Reading a nanobody interface on a bacterial monooxygenase

The binder covers a surface where helices meet beta strands, with aromatic and aliphatic side chains bordered by a few charged ones. The target is an antibiotic biosynthesis monooxygenase from Brevundimonas sp., or possibly one domain of it. Every structure and outcome here is a computer prediction, and none has been measured.

Target sequence: MYGLITRLTANPGQREALTELLVGGLAYRPGCLSYIVALDPQTHDGLWVTEVWMDEAAHKASLAMPETKSFTTRGWPMIATMHDTVVTQPVGGLGLD

Starting nanobody: QVQLVESGGGVVQTGDSLMLSCTVSGHFAFGPAMGWFRQTPRKQREFVAAINYYGDSTIYGNSVKGRFTVSRDNAKNMVYLRMNSLKPEDTAVYFCAVRNSFGLSGSSVENYNYWGQGTQVTVSS

Co-folded model of the target and the binder:
């Protein structure tokens, strides 16, 4: 399995709209095993995206998908900062077996 | 984590063509937009070109527009700069860079987070 953890900072007032685009647009791509969007309770505009994929190839293929391109066009203007992405190697968990 | 390696530089004559390559490695949550810059010893880095992840949006610096073409092959993790009708004033070290946003507006070095080490292009008269 291939895991990604990303912290985003939304533009002021746009965190809720960005969250809806992420969940509605990107959570159901083929080969995605888990896609969790969580608000950062310590900041006004911060959020976390935690992804688990079957493998790295499935994640790379997802970047070419129409859903991903649509998000990039519509959601990217709402992002003030995309912080560094952390790569993980998920080994299992409830809902991932 | 992110590593960029430019190649394809060399010595050419005025009017020649040359293609630069940039190998992009690293882990990205979203496909990155990429840019090319160039630098001479006494000057700040000059914007040359940028391309979004899908290759359907590009921008060029005024001094290279109509002569240079940026492209990419995401299956190979490659970004290219084809330089036609080269002039002595194109002599520089050329850098590829990863953009800090997906949109292409803004042509300054502050719009880019990661940089390659550069490749030398020398155009003789």
């Amino acid at each position: 399995m291939y895991g990604l953890i990303t912290r985003l900072t939304a533009n002021p007032g746009q965190r809720e709209a960005l969250t809806e685009l992420l969940v509605g647009g990107l959570a159901y791509r083929p080969g995605c095993l888990s896609y969790i969007v969580a608000l950062d309770p310590q900041t006004h505009d911060g959020l976390w995206v935690t992804e688990v994929w079957m493998d790295e190839a499935a994640h790379k293929a997802s970047l070419a998908m129409p859903e991903t391109k649509s998000f990039t066009t519509r959601g990217w203007p709402m992002i003030a900062t995309m912080h560094d992405t952390v790569v993980t190697q998920p080994v299992g968990g409830l809902g991932l077996d | 984590q992110v590593q960029l390696v430019e190649s394809g530089g060399g010595v050419v004559q005025t009017g020649d063509s040359l293609m630069l390559s940039c190998t992009v490695s690293g882990h990205f949550a979203f496909g990155p937009a990429m840019g090319w810059f160039r630098q001479t010893p006494r000057k700040q880095r000059e914007f040359v070109a940028a391309i979004n992840y899908y290759g359907d949006s590009t921008i060029y610096g005024n001094s290279v527009k109509g002569r240079f073409t940026v492209s990419r092959d995401n299956a190979k993790n490659m970004v290219y700069l084809r330089m036609n009708s080269l002039k002595p004033e194109d002599t520089a070290v050329y850098f590829c860079a990863v953009r800090n946003s997906f949109g292409l507006s803004g042509s300054s070095v502050e719009n880019y987070n990661y940089w390659g080490q550069g490749t030398q292009v020398t155009v003789s008269s």

Numbering runs sequentially along each chain, not by an antibody scheme. Initially, the binder's CDR1 lies against the target's strands and neighboring helices, CDR2 meets L63, K69 and T72, and CDR3 reaches T72, W76 and D84. Each step edits the binder and is compared with the baseline, the best design so far.

Step 1. What happens with Y to R at position 53, D to T at 56 and S to Y at 101? Prediction: The variant badly underperforms in silico. The baseline's Y53 rests against target L63, its D56 forms a salt bridge with target K69, and its S101 grazes target W76. The variant cannot be placed reliably. Removing the acid and adding a positive charge near K69 may hurt, but the edits are not separated.

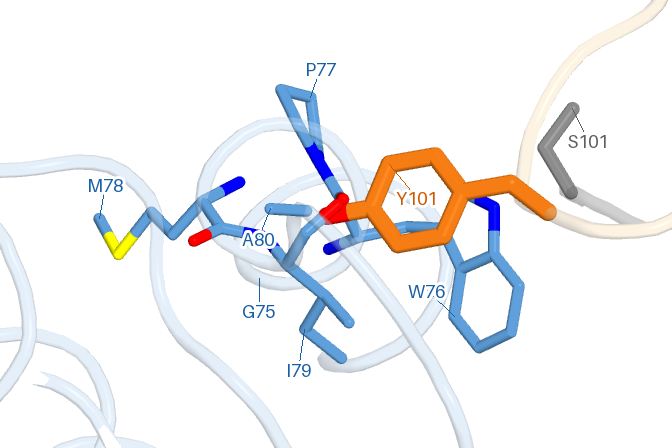
S to Y at 101, overlaid on the baseline pose near target W76 and I79; close-ups show old side chains gray, new ones orange and target residues blue. Here and below, any dashes link polar atoms that lie close in one sampled model; a bond that most other predictions lack is treated as absent in the text.

Step 2. How about Y to V at position 53 with N to H at 100? Prediction: This is a far poorer predicted binder, again without a dependable pose. Valine may be too short to reach target L63 as tyrosine does. The binder's N100 has no lasting target contact to lose, though its edit could still matter.

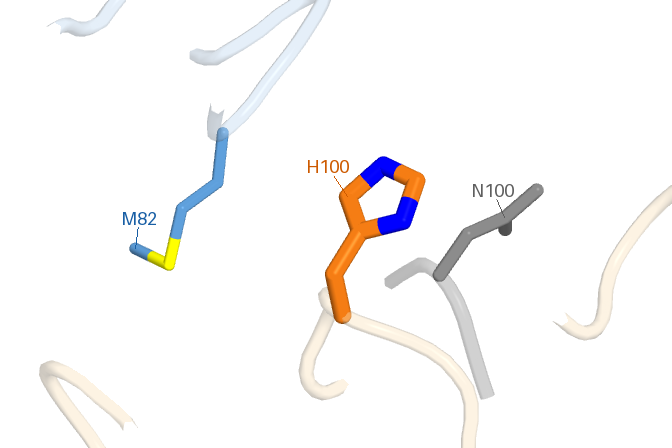
N to H at 100, overlaid on the baseline pose beside target M82.

Step 3. What follows from A to M at position 29, F to G at 102 and G to S at 103? Prediction: The set is predicted to stabilize the complex and becomes the baseline. In CDR1, M29 keeps alanine's contact with target T6 and backbone hydrogen bond to H59, and also reaches L8 and V49. In CDR3, position 102 gives up its packing against T72 and W76, and 103 stops brushing W76. Methionine plausibly fills hydrophobic space, but the credit belongs to the set.

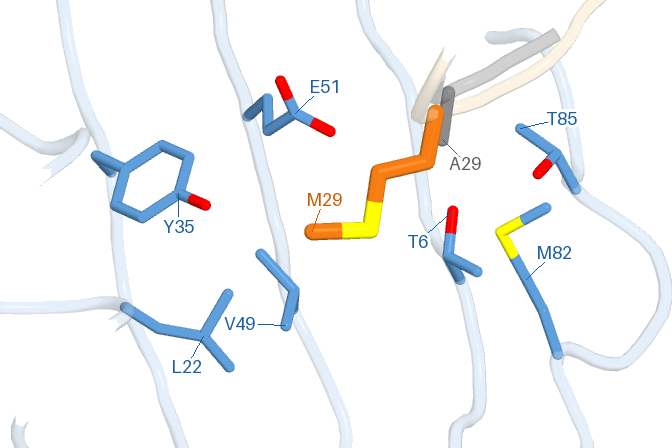
A to M at 29, among target T6, V49 and M82.

Step 4. And F to L at position 30 with R to L at 99? Prediction: The pair outperforms in silico and is carried forward. The binder's L30 retains target F71, W76 and M82 while letting go of L26. Position 99 has no persistent target contact before or after. Leucine may fit this hydrophobic patch more comfortably, or the edit at 99 may act through CDR3's shape.

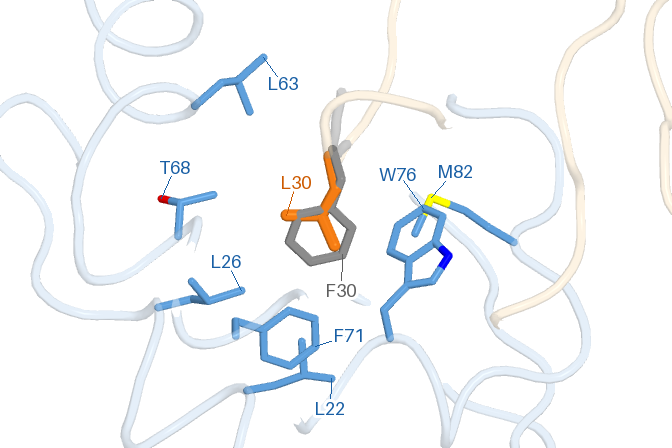
F to L at 30, near target L26, F71, W76 and M82.

Step 5. What does F to I at position 28 do? Prediction: It is predicted to destabilize the complex. The binder's F28 only skims target L4, H59 and T85. Isoleucine settles against M82 instead, while neighboring M29 loses target L8. The ring may help hold CDR1 in shape.

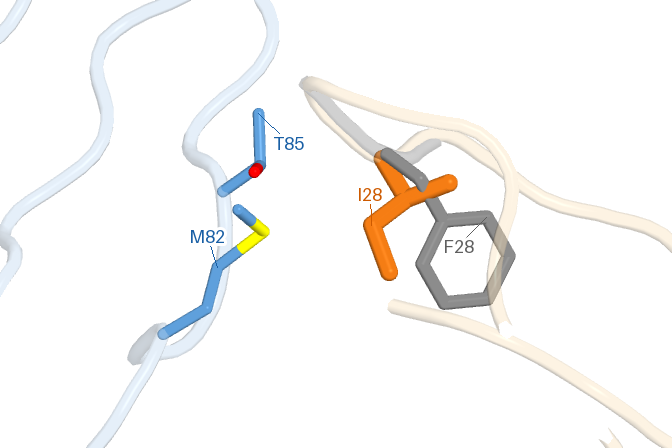
F to I at 28, beside target M82 and T85.

Step 6. Where does L to Y at position 30 lead? Prediction: It gives a much poorer predicted binder. Tyrosine keeps target F71, W76 and M82 and adds I79, so lost contacts are not the explanation. A bulky ring with a polar hydroxyl probably suits this greasy patch poorly.

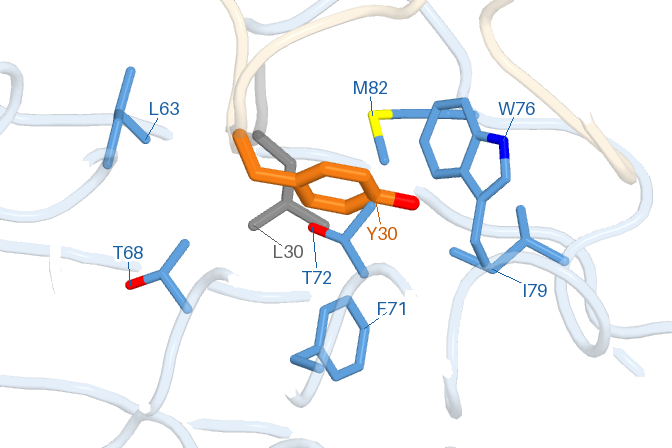
L to Y at 30, among target F71, W76, I79 and M82.

Step 7. What if we restore L to F at position 30 and G to F at 102? Prediction: The pair underperforms in silico. The binder's F30 regains target L26 but loses W76. Its F102 leans on W76, replacing a backbone hydrogen bond that the baseline's G102 makes with target I79. Either exchange could be responsible.

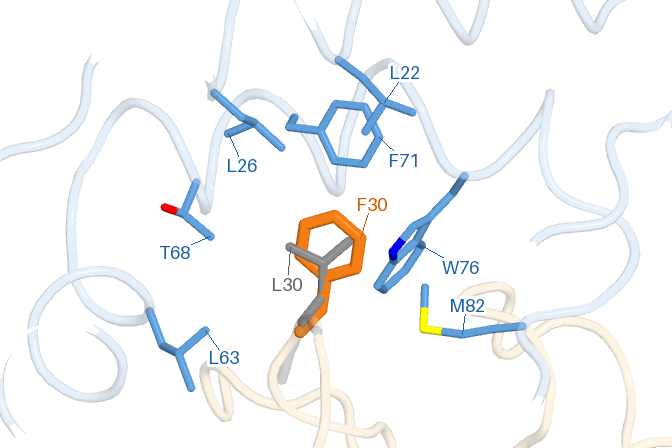
L to F at 30, near target L26, F71 and M82.

Step 8. How do Y to D at position 54 and G to A at 102 fare? Prediction: Together they are predicted to destabilize the complex. The binder's Y54 hydrogen-bonds to the backbone of target L63 and lies along K69 and T72. Aspartate keeps only K69, and the binder's D56 loses its salt bridge to that lysine. Meanwhile A102 trades the I79 backbone bond for contact with W76, so both loops may contribute.

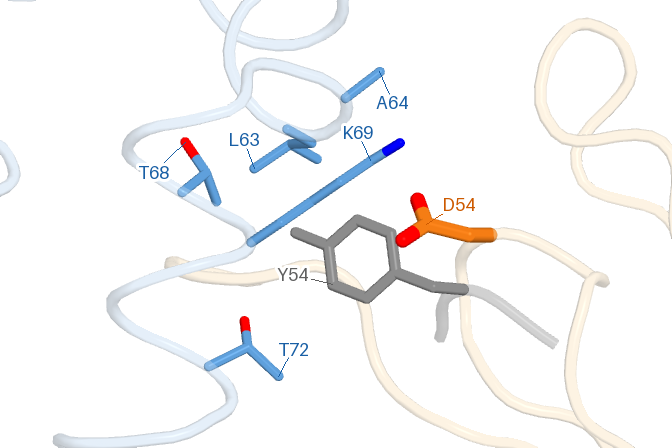
Y to D at 54, near target L63, K69 and T72.

Step 9. What about Y to A at position 54 alone? Prediction: The result is a poorer predicted binder. Alanine keeps none of tyrosine's contacts, and a new backbone hydrogen bond from binder F28 to target H59 does not compensate. Tyrosine's broad ring and hydrogen bonding appear to suit this helical surface.

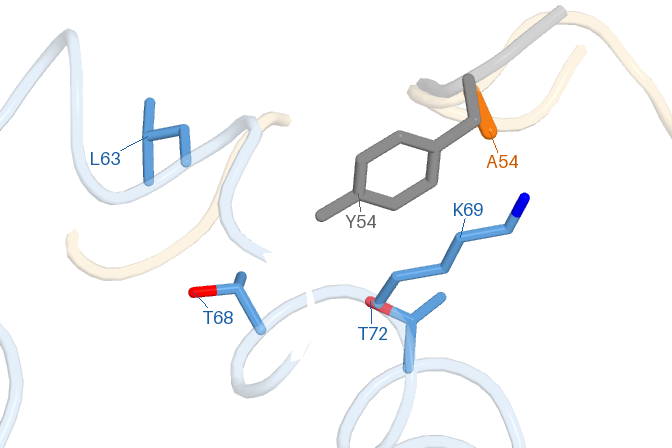
Y to A at 54, facing target L63, K69 and T72.

Step 10. What comes of M to Q at position 29 and Y to L at 53? Prediction: The pair falls far behind in silico, and its placement is uncertain. Glutamine would put a polar amide where methionine meets target L8 and V49, while leucine removes the ring beside target L63. Either could be costly.

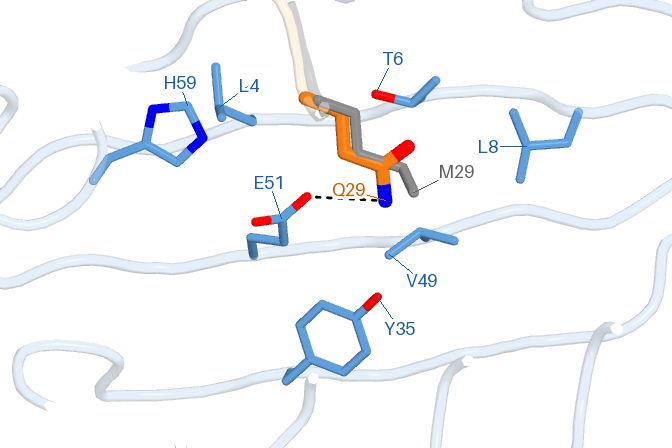
M to Q at 29, near target T6, L8 and V49.

Step 11. How does the complex respond to Y to R at position 53, S to T at 101 and G to L at 102? Prediction: The set is predicted to destabilize it severely, leaving no trustworthy pose. The baseline's Y53 touches target L63, and its S101 and G102 make backbone hydrogen bonds with target W76 and I79, respectively. Larger side chains might obstruct that close approach, but the edit at 53 confounds the comparison.

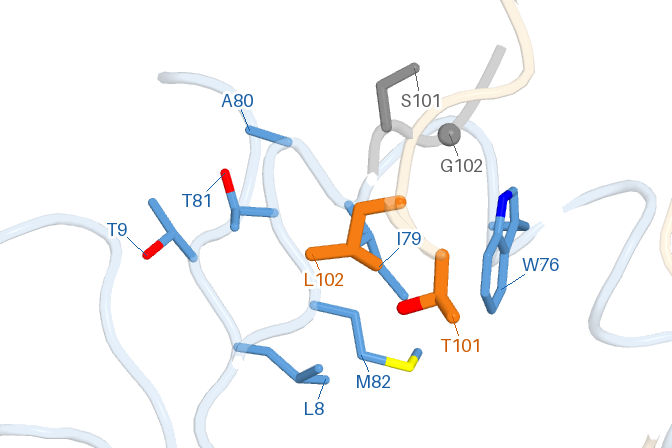
G to L at 102 and S to T at 101, overlaid on the baseline pose near target W76 and I79.

Step 12. And G to E at position 102 by itself? Prediction: It is a far poorer predicted binder, with no reliable placement. Glycine's lack of a side chain may be what lets the backbone reach target I79, and glutamate also brings charge to a hydrophobic neighborhood.

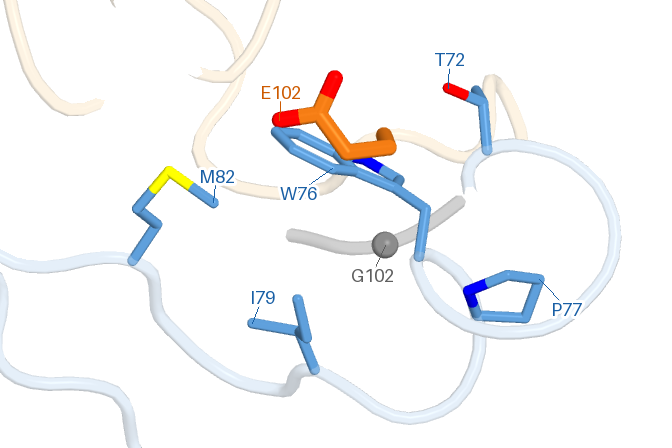
G to E at 102, overlaid on the baseline pose near target W76 and I79.

Step 13. What is the effect of G to V at position 106? Prediction: The edit outperforms in silico and joins the baseline. Neither residue holds a target contact, yet binder S101 now hydrogen-bonds to the backbone of target A80, and S103 to N11 and the backbone of I79. Binder L30 loses target W76, and framework N74 loses its bond to K60. Valine may restrict CDR3 to a shape that fits the target.

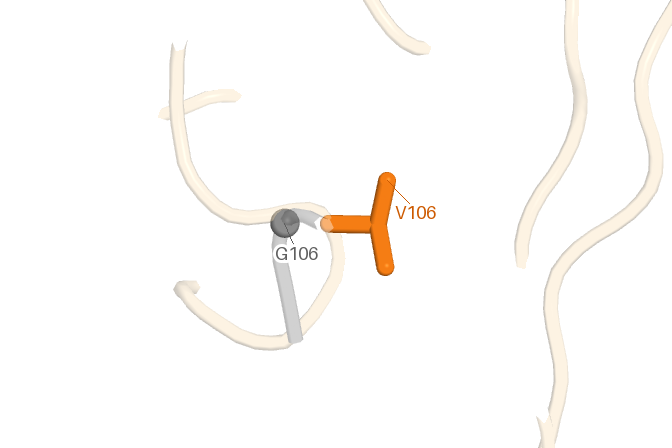
G to V at 106, with no target residue close enough to draw.

Step 14. What happens with L to I at position 30, Y to D at 53 and Y to I at 54? Prediction: The variant underperforms by a wide margin in silico, and its pose shifts. The binder's I30 exchanges target M82 for W76, D53 exchanges L63 for T72, and I54 retains only K69, without tyrosine's hydrogen bonds. The D56 salt bridge and the backbone pairing of S103 with target I79 also disappear, suggesting broad disruption.

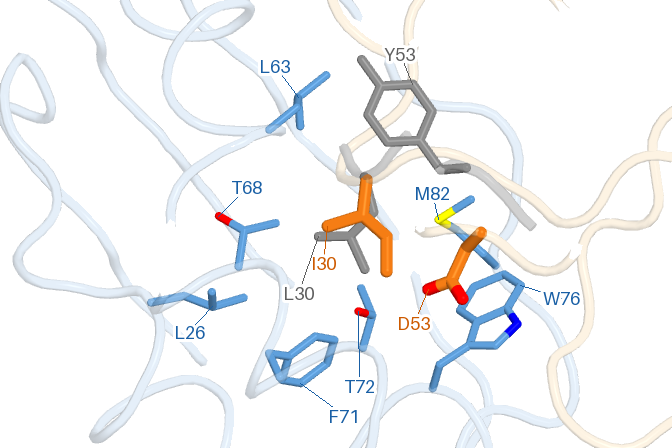
L to I at 30 and Y to D at 53, near target L63, F71, T72 and W76.

Step 15. How about S to T at position 101 with Y to V at 114? Prediction: Strong destabilization of the complex is expected. The binder's T101 bonds to target W76 instead of A80, and V114, lacking a hydroxyl, loses the bond to target D84. Binder L30 regains W76, but H27 loses packing with target Y2, M29 its bond to H59, and S103 its bond to N11. The damage seems to spread beyond the edited sites.

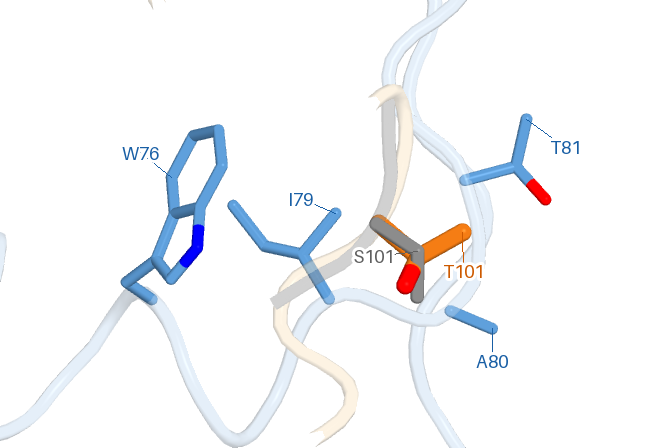
S to T at 101, beside target W76, I79 and A80.

Step 16. What does F to L at position 28 bring? Prediction: The edit makes a much poorer predicted binder. Like isoleucine, leucine moves against target M82. Binder L30 loses that same methionine, and S103 loses its backbone pairing with target I79. Aliphatic side chains at 28 seem to disturb other, more useful contacts.

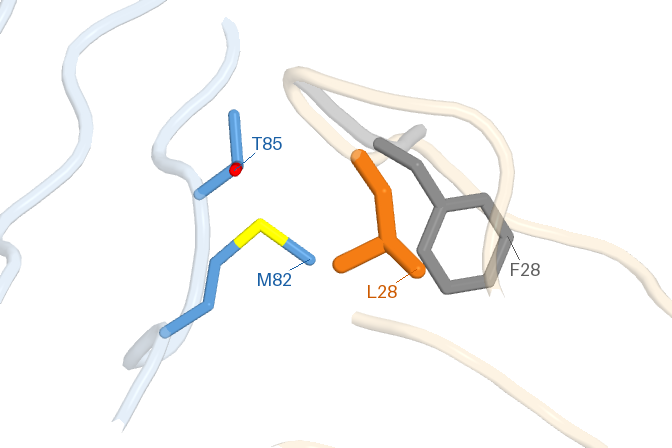
F to L at 28, beside target M82 and T85.

Step 17. What follows from S to P at position 101, G to E at 102 and S to G at 103? Prediction: The set underperforms in silico. The binder's P101 nestles against target W76, I79 and T81, E102 touches W76, and G103 makes no lasting contact. Their hydrogen bonds to A80, I79 and N11 vanish, and binder N100 swaps its backbone bond with target M82 for packing. Binder L30 and N74 recover their lost contacts, while Y54 loses target T72. Packing apparently cannot replace the hydrogen bond network.

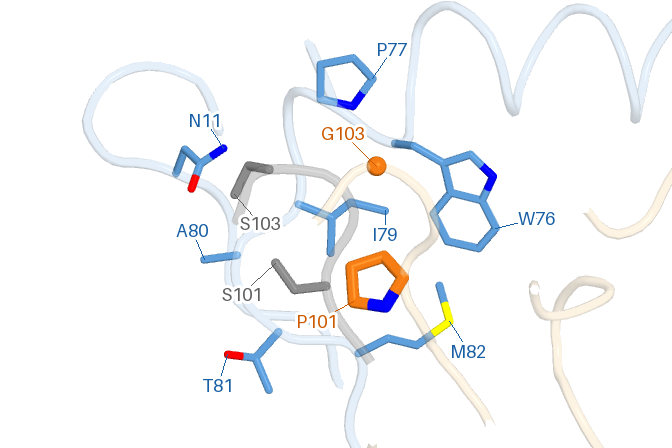
S to P at 101 and S to G at 103, near target N11, W76, I79 and A80.

The best design comes from step 13 and carries the edits of steps 3, 4 and 13. It is a far better predicted binder than the start, and its interface is modelled with confidence.

Final nanobody: QVQLVESGGGVVQTGDSLMLSCTVSGHFMLGPAMGWFRQTPRKQREFVAAINYYGDSTIYGNSVKGRFTVSRDNAKNMVYLRMNSLKPEDTAVYFCAVLNSGSLSVSSVENYNYWGQGTQVTVSS

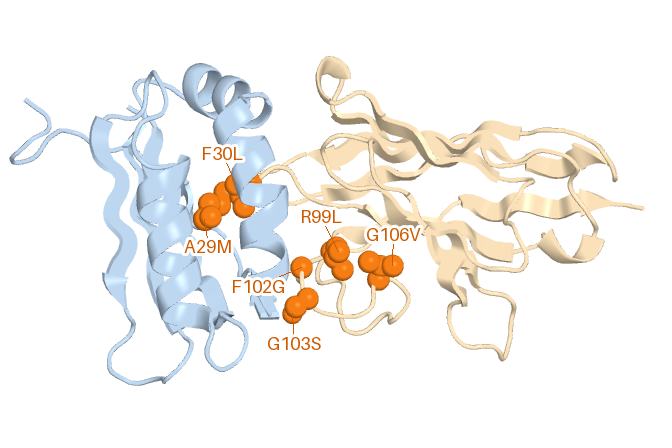
The final complex, with the target pale blue, the binder pale orange and side chains that differ from the start as orange spheres.

What does this target want? In CDR1, the predictions favor a long hydrophobic side chain at 29 against target T6, L8, V49 and M82, leucine at 30 against F71 and M82, and phenylalanine at 28. In CDR2, they favor tyrosine at 54 along the helical surface and retain the acid at 56 opposite target K69. Tyrosine at 53 also looks worth keeping, although it is never edited alone.

In CDR3, they favor small residues, S101, G102 and S103, which join N100 in hydrogen bonding to the target backbone from I79 to M82, with V106 helping indirectly. The binder's H27, N77 and Y114 add polar links to target Y2, K60 and D84. The predictions argue against tyrosine at 30, aliphatic replacements at 28, a side chain at 102, and trading CDR3's hydrogen bonds for extra packing.